A methionine sits in a short loop between two helices of the target, a DUF4269 domain-containing protein from Tunicatimonas. Around this flexible, greasy side chain, the site extends to histidines, a proline-rich stretch and the hydrophobic face of some strands. The binder is a nanobody, numbered sequentially along its chain rather than by an antibody scheme. All structures and binding effects here are computed, and none is measured.

Target sequence: MDFTNPDYLKTGNERQQQAYHAINQLAVFATLAPYNPVLTGTIPIGIDIPGSDLDIICEVYQPDAFIQDVKARFGYLPGFSVRQTVVQELPTVIINFCYQGWPFELFGQPLPATRQVAYRHMMIEHRILQLASPDFRLVIRQLKQAGMKTEPVFAHLLHLPNSPYDALLALAPFSDEQLFQLLSKNGYTA

Starting nanobody: QVQLQESGGGLVQAGGSLRLSCAASGSSFSINDVTWYRQAPGKQREWVATMYSKGLKFYASSVEGRFTLSRDNAKNTVYLQMNSLKPEDTAVYYCNLGSRYFSYWGQGTQVTVSS

Computed backbone of the complex, before any changes:
């Protein structure tokens, strides 16, 4: 699955198709093309719940130019806000707005999108979901509806030690066989 | 820089109670998830309880009904009230402030439950 191209959403589930429509109507990927945008989070991997955001990570080396470009195009949208901060010792821009009932979050760091933690979490989550039984998705959605965040849900269901966010990333070098054994041990294989 | 300081550990007899504290500087518990872990000698660190920024609380089955999370946002402190303590609760207890983008650990506080 190539998550860097949002076209997979066109043939996805109903929520993914709705997300695709909003993204294209707003032209957000076309507008942000110079920043190598990637949709991350739960919509791409089909574990979203009602009210889930559209999280778009961007490769941003010039924060002020990025903010100016985004504000010029999307600054009129409801809930528009900009925050500059430092995340993982990197200058970070976070921009929020709403469109057609979708909360958007743009997250910019001076890193290629595929090295950003949101992408890396999504990739290991996707691999786990491909190996798991369908029941695993159902349990994930139930816990998320109860208010747990995605990474903690995975860590909880798989009984991972340490911080959920670090523990989940620590699975990235696991083989598919090792991931399958972890799922099987916890009852999430056919 | 985020720094976490655990306190409130000690020696207690089985059936007793302790309240652990985790105080943070450089970040706020009102916008971050806070997790307690524990590690007994020779064992892997295990999850105990998590308080999410929106106030939801989850507990490991081994402690549910006996341990209670709370927080004081003005003091930027999270508490773990531990009641009906058992010898198997003996461990070093760690506070973790974590998100997708951060993971900070305290130094730990020893809890010893004698029979």

Each trial makes substitutions in the template, the best design so far, and is compared with it.

## Trial 1: Positions 33, 52 and 58

Asp33→Thr changes a CDR1 residue that forms a salt bridge with target Lys149. In CDR2, Tyr52→Asp and Phe58→Asp replace rings that rest on target Met148.

The variant scores below the template, and no reliable pose emerges. Carboxylates are poor partners for methionine and threonine cannot form a salt bridge, so any of these changes could be responsible.

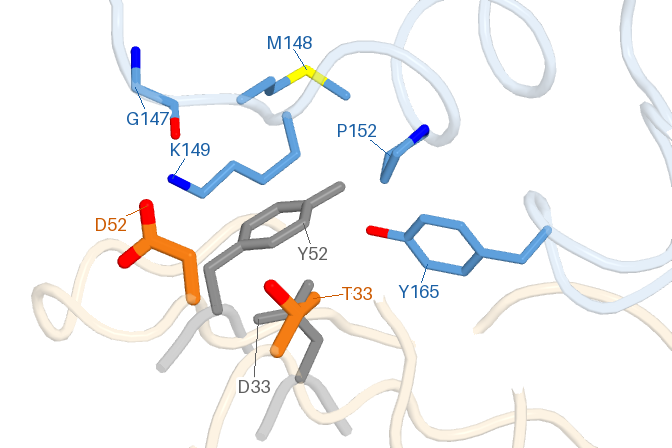
Tyr52→Asp and Asp33→Thr near target Met148 and Lys149, with old side chains gray, new ones orange and target residues blue. Here and below, any dashes link polar atoms that lie close in one sampled model; a bond that most other predictions lack is treated as absent in the text.

## Trial 2: Positions 99, 101 and 103

Ser99→His, Tyr101→Phe and Ser103→Ala all fall in CDR3. The serines only graze target Tyr165 and Ser163, respectively, while Tyr101 lies against target Val87, Phe107 and Val117.

Predicted binding is weaker. The model cannot place this variant with confidence, leaving it unclear whether the lost hydroxyls or the bulkier histidine matter.

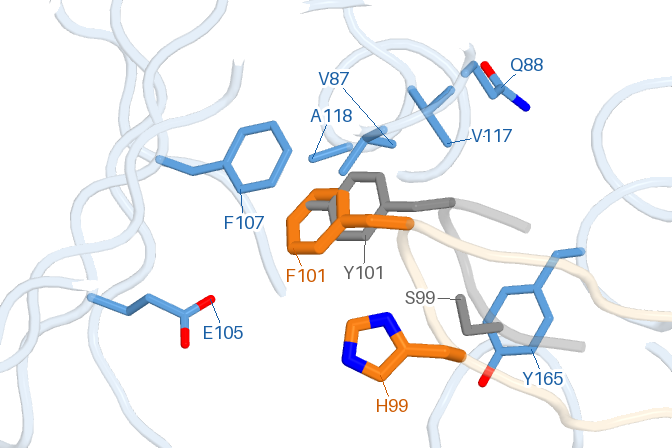
Tyr101→Phe and Ser99→His, with target Val87, Phe107, Val117 and Tyr165.

## Trial 3: Positions 102 and 103

Phe102→Arg replaces a CDR3 ring with no consistent target contact, and Ser103→Thr enlarges the residue that brushes target Ser163.

The pair is predicted to be harmful, and the pose is uncertain. Arginine may be ill suited to the target's nearby valines, though its effect cannot be separated from the threonine's.

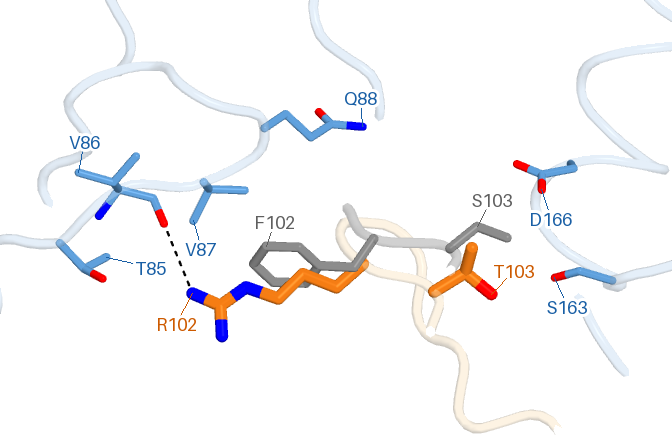
Phe102→Arg and Ser103→Thr, with target Val86, Val87, Ser163 and Asp166.

## Trial 4: Positions 58, 102 and 103

Phe58→Arg replaces a ring lying on target Met148. It comes with Phe102→Trp, where there is no stable contact, and Ser103→Lys, where there is only a light touch on target Ser163.

The result is a large predicted gain, and this variant becomes the template. The pose shifts. Arg58 lies along target His159, hydrogen-bonding to it and to the backbone of target His156. Trp102 covers target Val87 and Ile94, and Lys103 forms a salt bridge with target Asp166. Binder Asp33 trades target Lys149 for Pro152, and binder Thr35 meets target Asn162 and Ser163.

Each longer or larger side chain appears to reach a chemically suitable partner, but this trial cannot divide the credit.

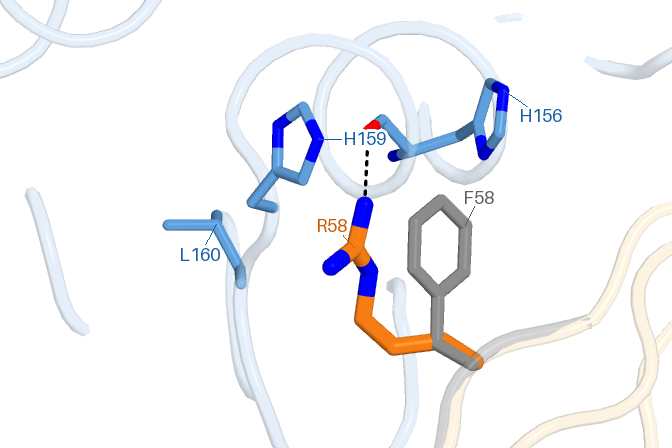
Phe58→Arg beside target His156, His159 and Leu160.

## Trial 5: Position 31

Ile31→Asp puts a charge at a CDR1 position that makes no lasting contact with the target.

Predicted binding is stronger, and Asp31 is carried forward. It makes no steady contact either. Nearby, binder Asp33 picks up target Pro164 and binder Thr35 loses target Asn162. The effect may be indirect, as the contacts do not clearly explain it.

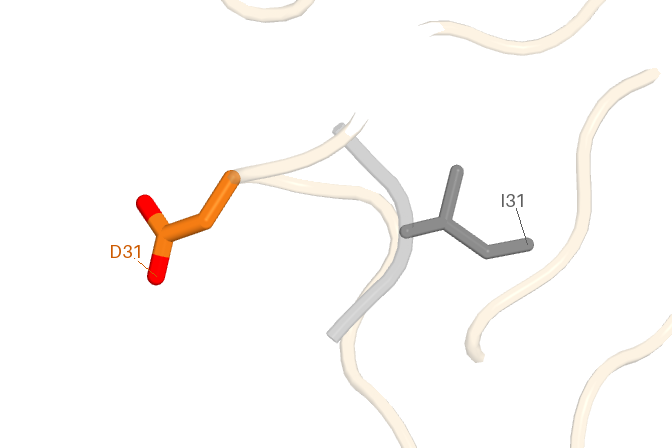
Ile31→Asp, with no target residue close enough to be drawn.

## Trial 6: Position 52

Tyr52→Phe removes the hydroxyl from a CDR2 ring that now nestles among target Met148, Pro152, His156 and Pro164.

The substitution is predicted to be harmless but brings no advantage, so Tyr52 stays. Phenylalanine touches the same residues, suggesting that the ring does most of the work.

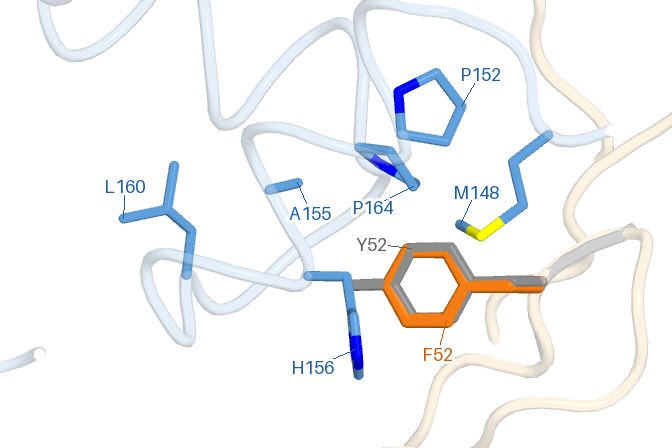
Tyr52→Phe among target Met148, Pro152, His156 and Pro164.

## Trial 7: Positions 35, 58 and 101

Thr35→Ser trims the CDR1 residue against target Ser163, and Arg58→Lys changes the hydrogen-bond partner of target His159. Tyr101→Met replaces the ring on target Val87, Phe107 and Val117.

This design scores far below the template. Ser35 only skims target Ser163, and Lys58 brushes target His159, Leu160 and Pro161 without a hydrogen bond. Met101 keeps target Phe107 and bonds through its backbone to target Gln88, but leaves both valines. Binder Asn96 also loses its hydrogen bond to target Ser163. Similar charge or hydrophobicity apparently cannot stand in for shape, although no single substitution can be blamed.

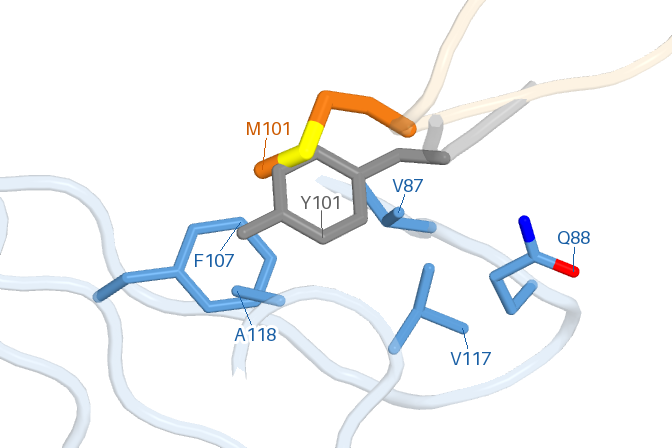
Tyr101→Met, with target Val87, Gln88, Phe107 and Val117.

## Trial 8: Positions 35, 52 and 56

Thr35→Arg lengthens the residue against target Ser163. Tyr52→Glu replaces the ring among target Met148, Pro152, His156 and Pro164, and Leu56→Ala shortens a CDR2 residue touching target Met148 and His156.

By the model, the variant is much less likely to bind, and it finds no dependable pose. Crowding at 35, a charge in nonpolar surroundings at 52 and lost packing at 56 are all plausible causes.

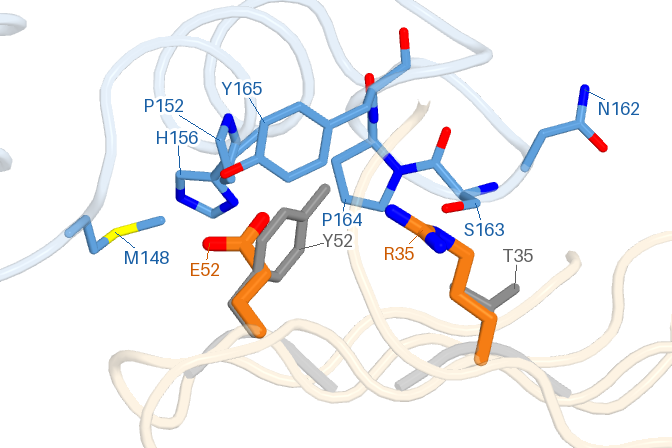
Tyr52→Glu and Thr35→Arg, with target Met148, Pro152, His156, Ser163 and Pro164.

## Trial 9: Position 99

Ser99→Arg places a long, charged side chain where serine grazes target Tyr165.

Predicted binding is essentially unchanged, and the template keeps Ser99. Arginine also just grazes that tyrosine, while binder Arg100 loses contact with target His121. Position 99 seems to have room for a larger residue without offering it a useful partner.

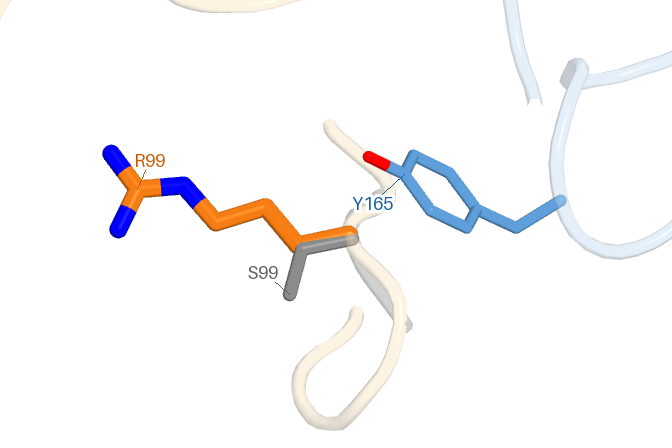
Ser99→Arg beside target Tyr165.

## Trial 10: Position 58

Arg58→Leu puts a hydrophobic side chain in place of the one that lies along target His159 and hydrogen-bonds to it.

A large predicted loss follows. Leu58 settles on target Met148, as the original phenylalanine did. Binder Asp33 loses target Pro152 and Pro164, and binder Thr35 loses target Ser163. This lone substitution shows that Arg58 matters in the model, probably because its reach and hydrogen bonding help seat the neighboring parts of the binder.

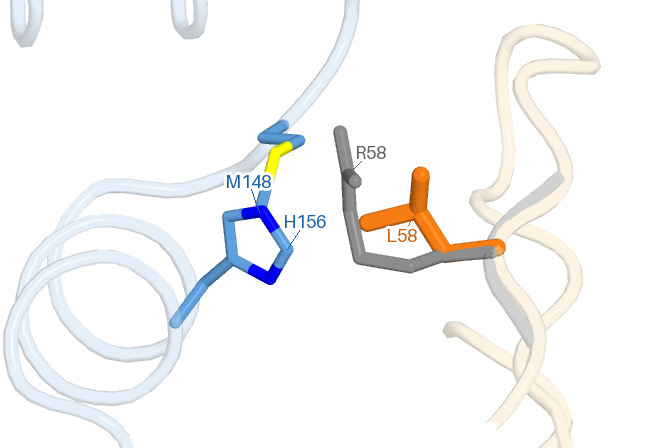
Arg58→Leu, with target Met148 and His156.

## Trial 11: Positions 50, 99 and 100

Thr50→Asp alters a CDR2 contact with target Pro164, and Ser99→Thr a marginal one with target Tyr165. Arg100→Trp replaces a CDR3 residue that runs past target Val117, Ala118, His121 and Tyr165 and forms a salt bridge with target Glu151.

Predicted binding is far weaker, with no trustworthy pose. Tryptophan cannot balance the glutamate's charge and aspartate is a poor match for proline, so there is more than one likely cause.

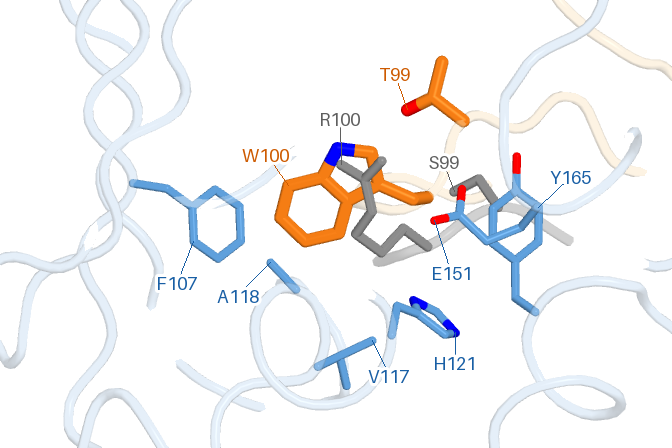
Arg100→Trp and Ser99→Thr, with target Val117, His121, Glu151 and Tyr165.

## Trial 12: Position 103

Lys103→Ser restores the starting residue in place of the lysine paired with target Asp166.

The reversion is predicted to be very harmful. Ser103 holds no steady contact, and the pose moves. Binder Arg58 gains packing on target Met148 and His156, but binder Asp33 and Thr35 lose their contacts with target Pro152, Pro164 and Ser163. The salt bridge likely anchors this edge of the interface, something a short, neutral side chain cannot do.

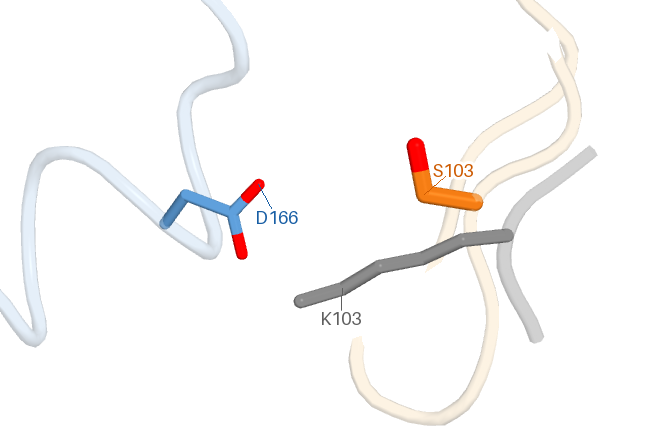
Lys103→Ser beside target Asp166.

## Trial 13: Positions 54 and 56

Lys54→Ile and Leu56→Ile both lie in CDR2. The lysine rests on target Gly147 and Met148, and the leucine on target Met148 and His156.

The variant scores above the template and replaces it. Ile54 keeps the lysine's contacts and adds target Ala146, while Ile56 retains only target His156. A compact hydrophobic residue may suit the nonpolar turn better than lysine, but neither substitution is tested alone.

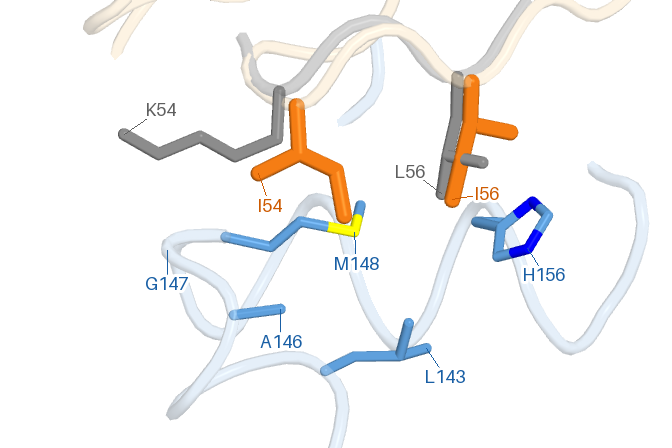
Lys54→Ile and Leu56→Ile, with target Ala146, Gly147, Met148 and His156.

## Trial 14: Positions 54, 56 and 100

Ile54→Trp enlarges the residue on target Ala146, Gly147 and Met148, and Ile56→His changes the one against target His156. Arg100→Tyr replaces the salt-bridge partner of target Glu151.

The model finds this design much less likely to bind and gives no convincing pose. As in trial 11, an aromatic at 100 cannot form the salt bridge, though the new CDR2 rings may also fit badly.

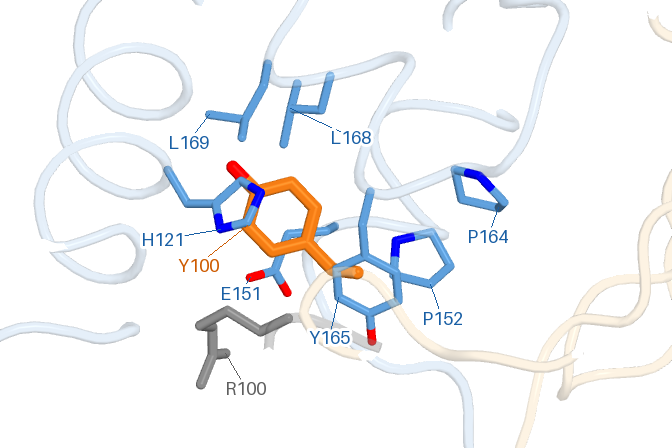
Arg100→Tyr, with target His121, Glu151 and Tyr165.

## Trial 15: Position 56

Ile56→Tyr introduces a ring where isoleucine touches target His156.

It scores about level with the template, so Ile56 remains. Tyrosine also reaches target Leu143 and Met148, and the hydrogen bond from binder Arg58 moves to the backbone of target His159. The position seems to accept varied shapes, and broader contact brings no clear predicted gain.

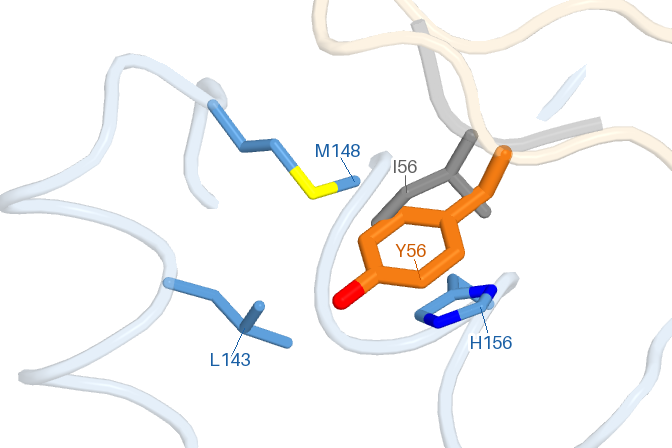
Ile56→Tyr, with target Leu143, Met148 and His156.

## Trial 16: Positions 33, 99 and 101

Asp33→Ser shortens the residue on target Pro152 and Pro164, and Ser99→Asn enlarges the one grazing target Tyr165. Tyr101→Ile replaces the ring on target Val87, Phe107 and Val117.

Together they give a large predicted loss. Asn99 packs against target Tyr165, but Ser33 loses target Pro152 and Ile101 loses target Val117. Elsewhere, binder Arg100 leaves target Val117, Trp102 leaves target Val87, and Asn96 no longer bonds to target Ser163. The pattern suggests that a ring at 101 supports neighboring CDR3 contacts, though the other substitutions may contribute.

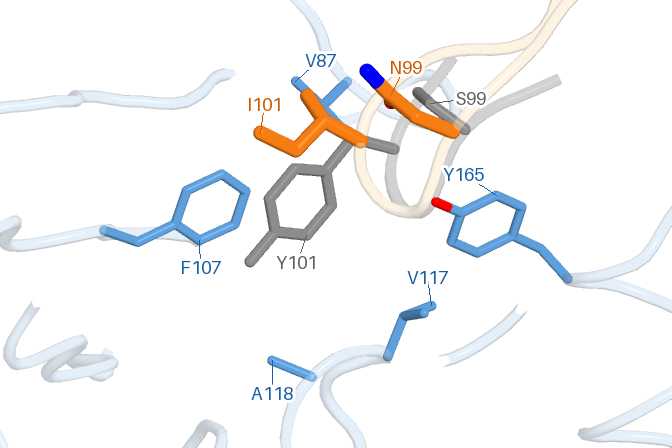
Tyr101→Ile and Ser99→Asn, with target Val87, Phe107, Val117 and Tyr165.

## Trial 17: Positions 52, 54 and 102

Tyr52→Gly removes the ring among target Met148, Pro152, His156 and Pro164, which in this template also hydrogen-bonds to the His156 backbone. Ile54→Pro changes the residue covering target Ala146 to Met148, and Trp102→Ser replaces the indole on target Arg83, Val87 and Ile94.

Predicted binding is much weaker. Gly52 and Ser102 make no stable contact, and Pro54 keeps only target Met148. Binder Arg58 leaves target His159 for the backbone of target Leu160, and binder Asn96 loses its bond to target Ser163. Binder Thr50 gains a hydrogen bond to the backbone of target Asn162, and Ile56 reaches target Met148, but these apparently cannot offset the lost packing.

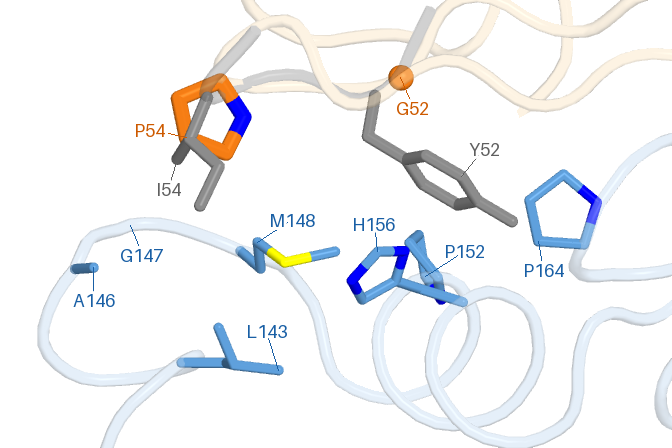
Tyr52→Gly and Ile54→Pro, with target Ala146, Met148, Pro152, His156 and Pro164.

## The resulting design

The best design is the template from trial 13, carrying Ile31→Asp, Lys54→Ile, Leu56→Ile, Phe58→Arg, Phe102→Trp and Ser103→Lys. It scores far above the starting nanobody, and its interface is predicted with confidence.

Final nanobody: QVQLQESGGGLVQAGGSLRLSCAASGSSFSDNDVTWYRQAPGKQREWVATMYSIGIKRYASSVEGRFTLSRDNAKNTVYLQMNSLKPEDTAVYYCNLGSRYWKYWGQGTQVTVSS

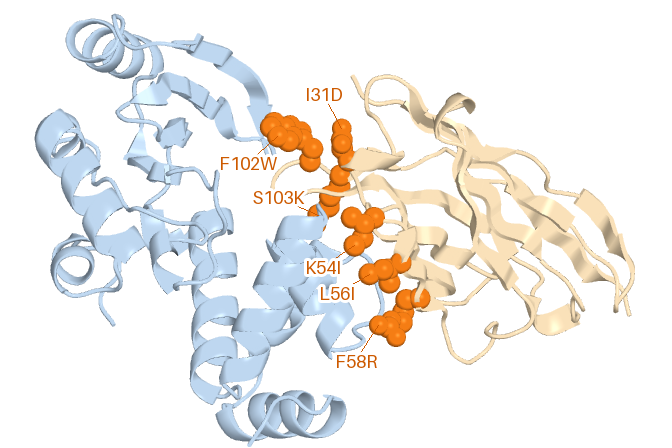
The final complex, with the target pale blue, the binder pale orange and side chains that differ from the start as orange spheres.

## What the target wants

The predictions most clearly favor two long, basic side chains on the binder: arginine at 58, hydrogen-bonding to target His156 and His159, and lysine at 103, paired with target Asp166. Each is supported by a single-substitution trial. They also favor keeping Arg100 against target Glu151, although it is only ever changed alongside other residues.

For packing, they favor tyrosine or phenylalanine at binder position 52, between target Met148, His156 and the prolines. Trials with combined substitutions point to Tyr101 and Trp102 for the hydrophobic surface around target Val87, and to Ile54 for the Met148 turn. The binder's Asp33, Thr35, Tyr37, Trp47, Thr50 and Asn96 complete the interface along target Pro161 to Pro164. Asp31 is favored without a clear contact explanation, and binder positions 56 and 99 tolerate some variation.

The predictions argue against leucine at 58 and serine at 103. With less certainty, they discourage lysine at 58, acidic residues or glycine at 52, aromatics at 100, and giving up the rings at 101 and 102.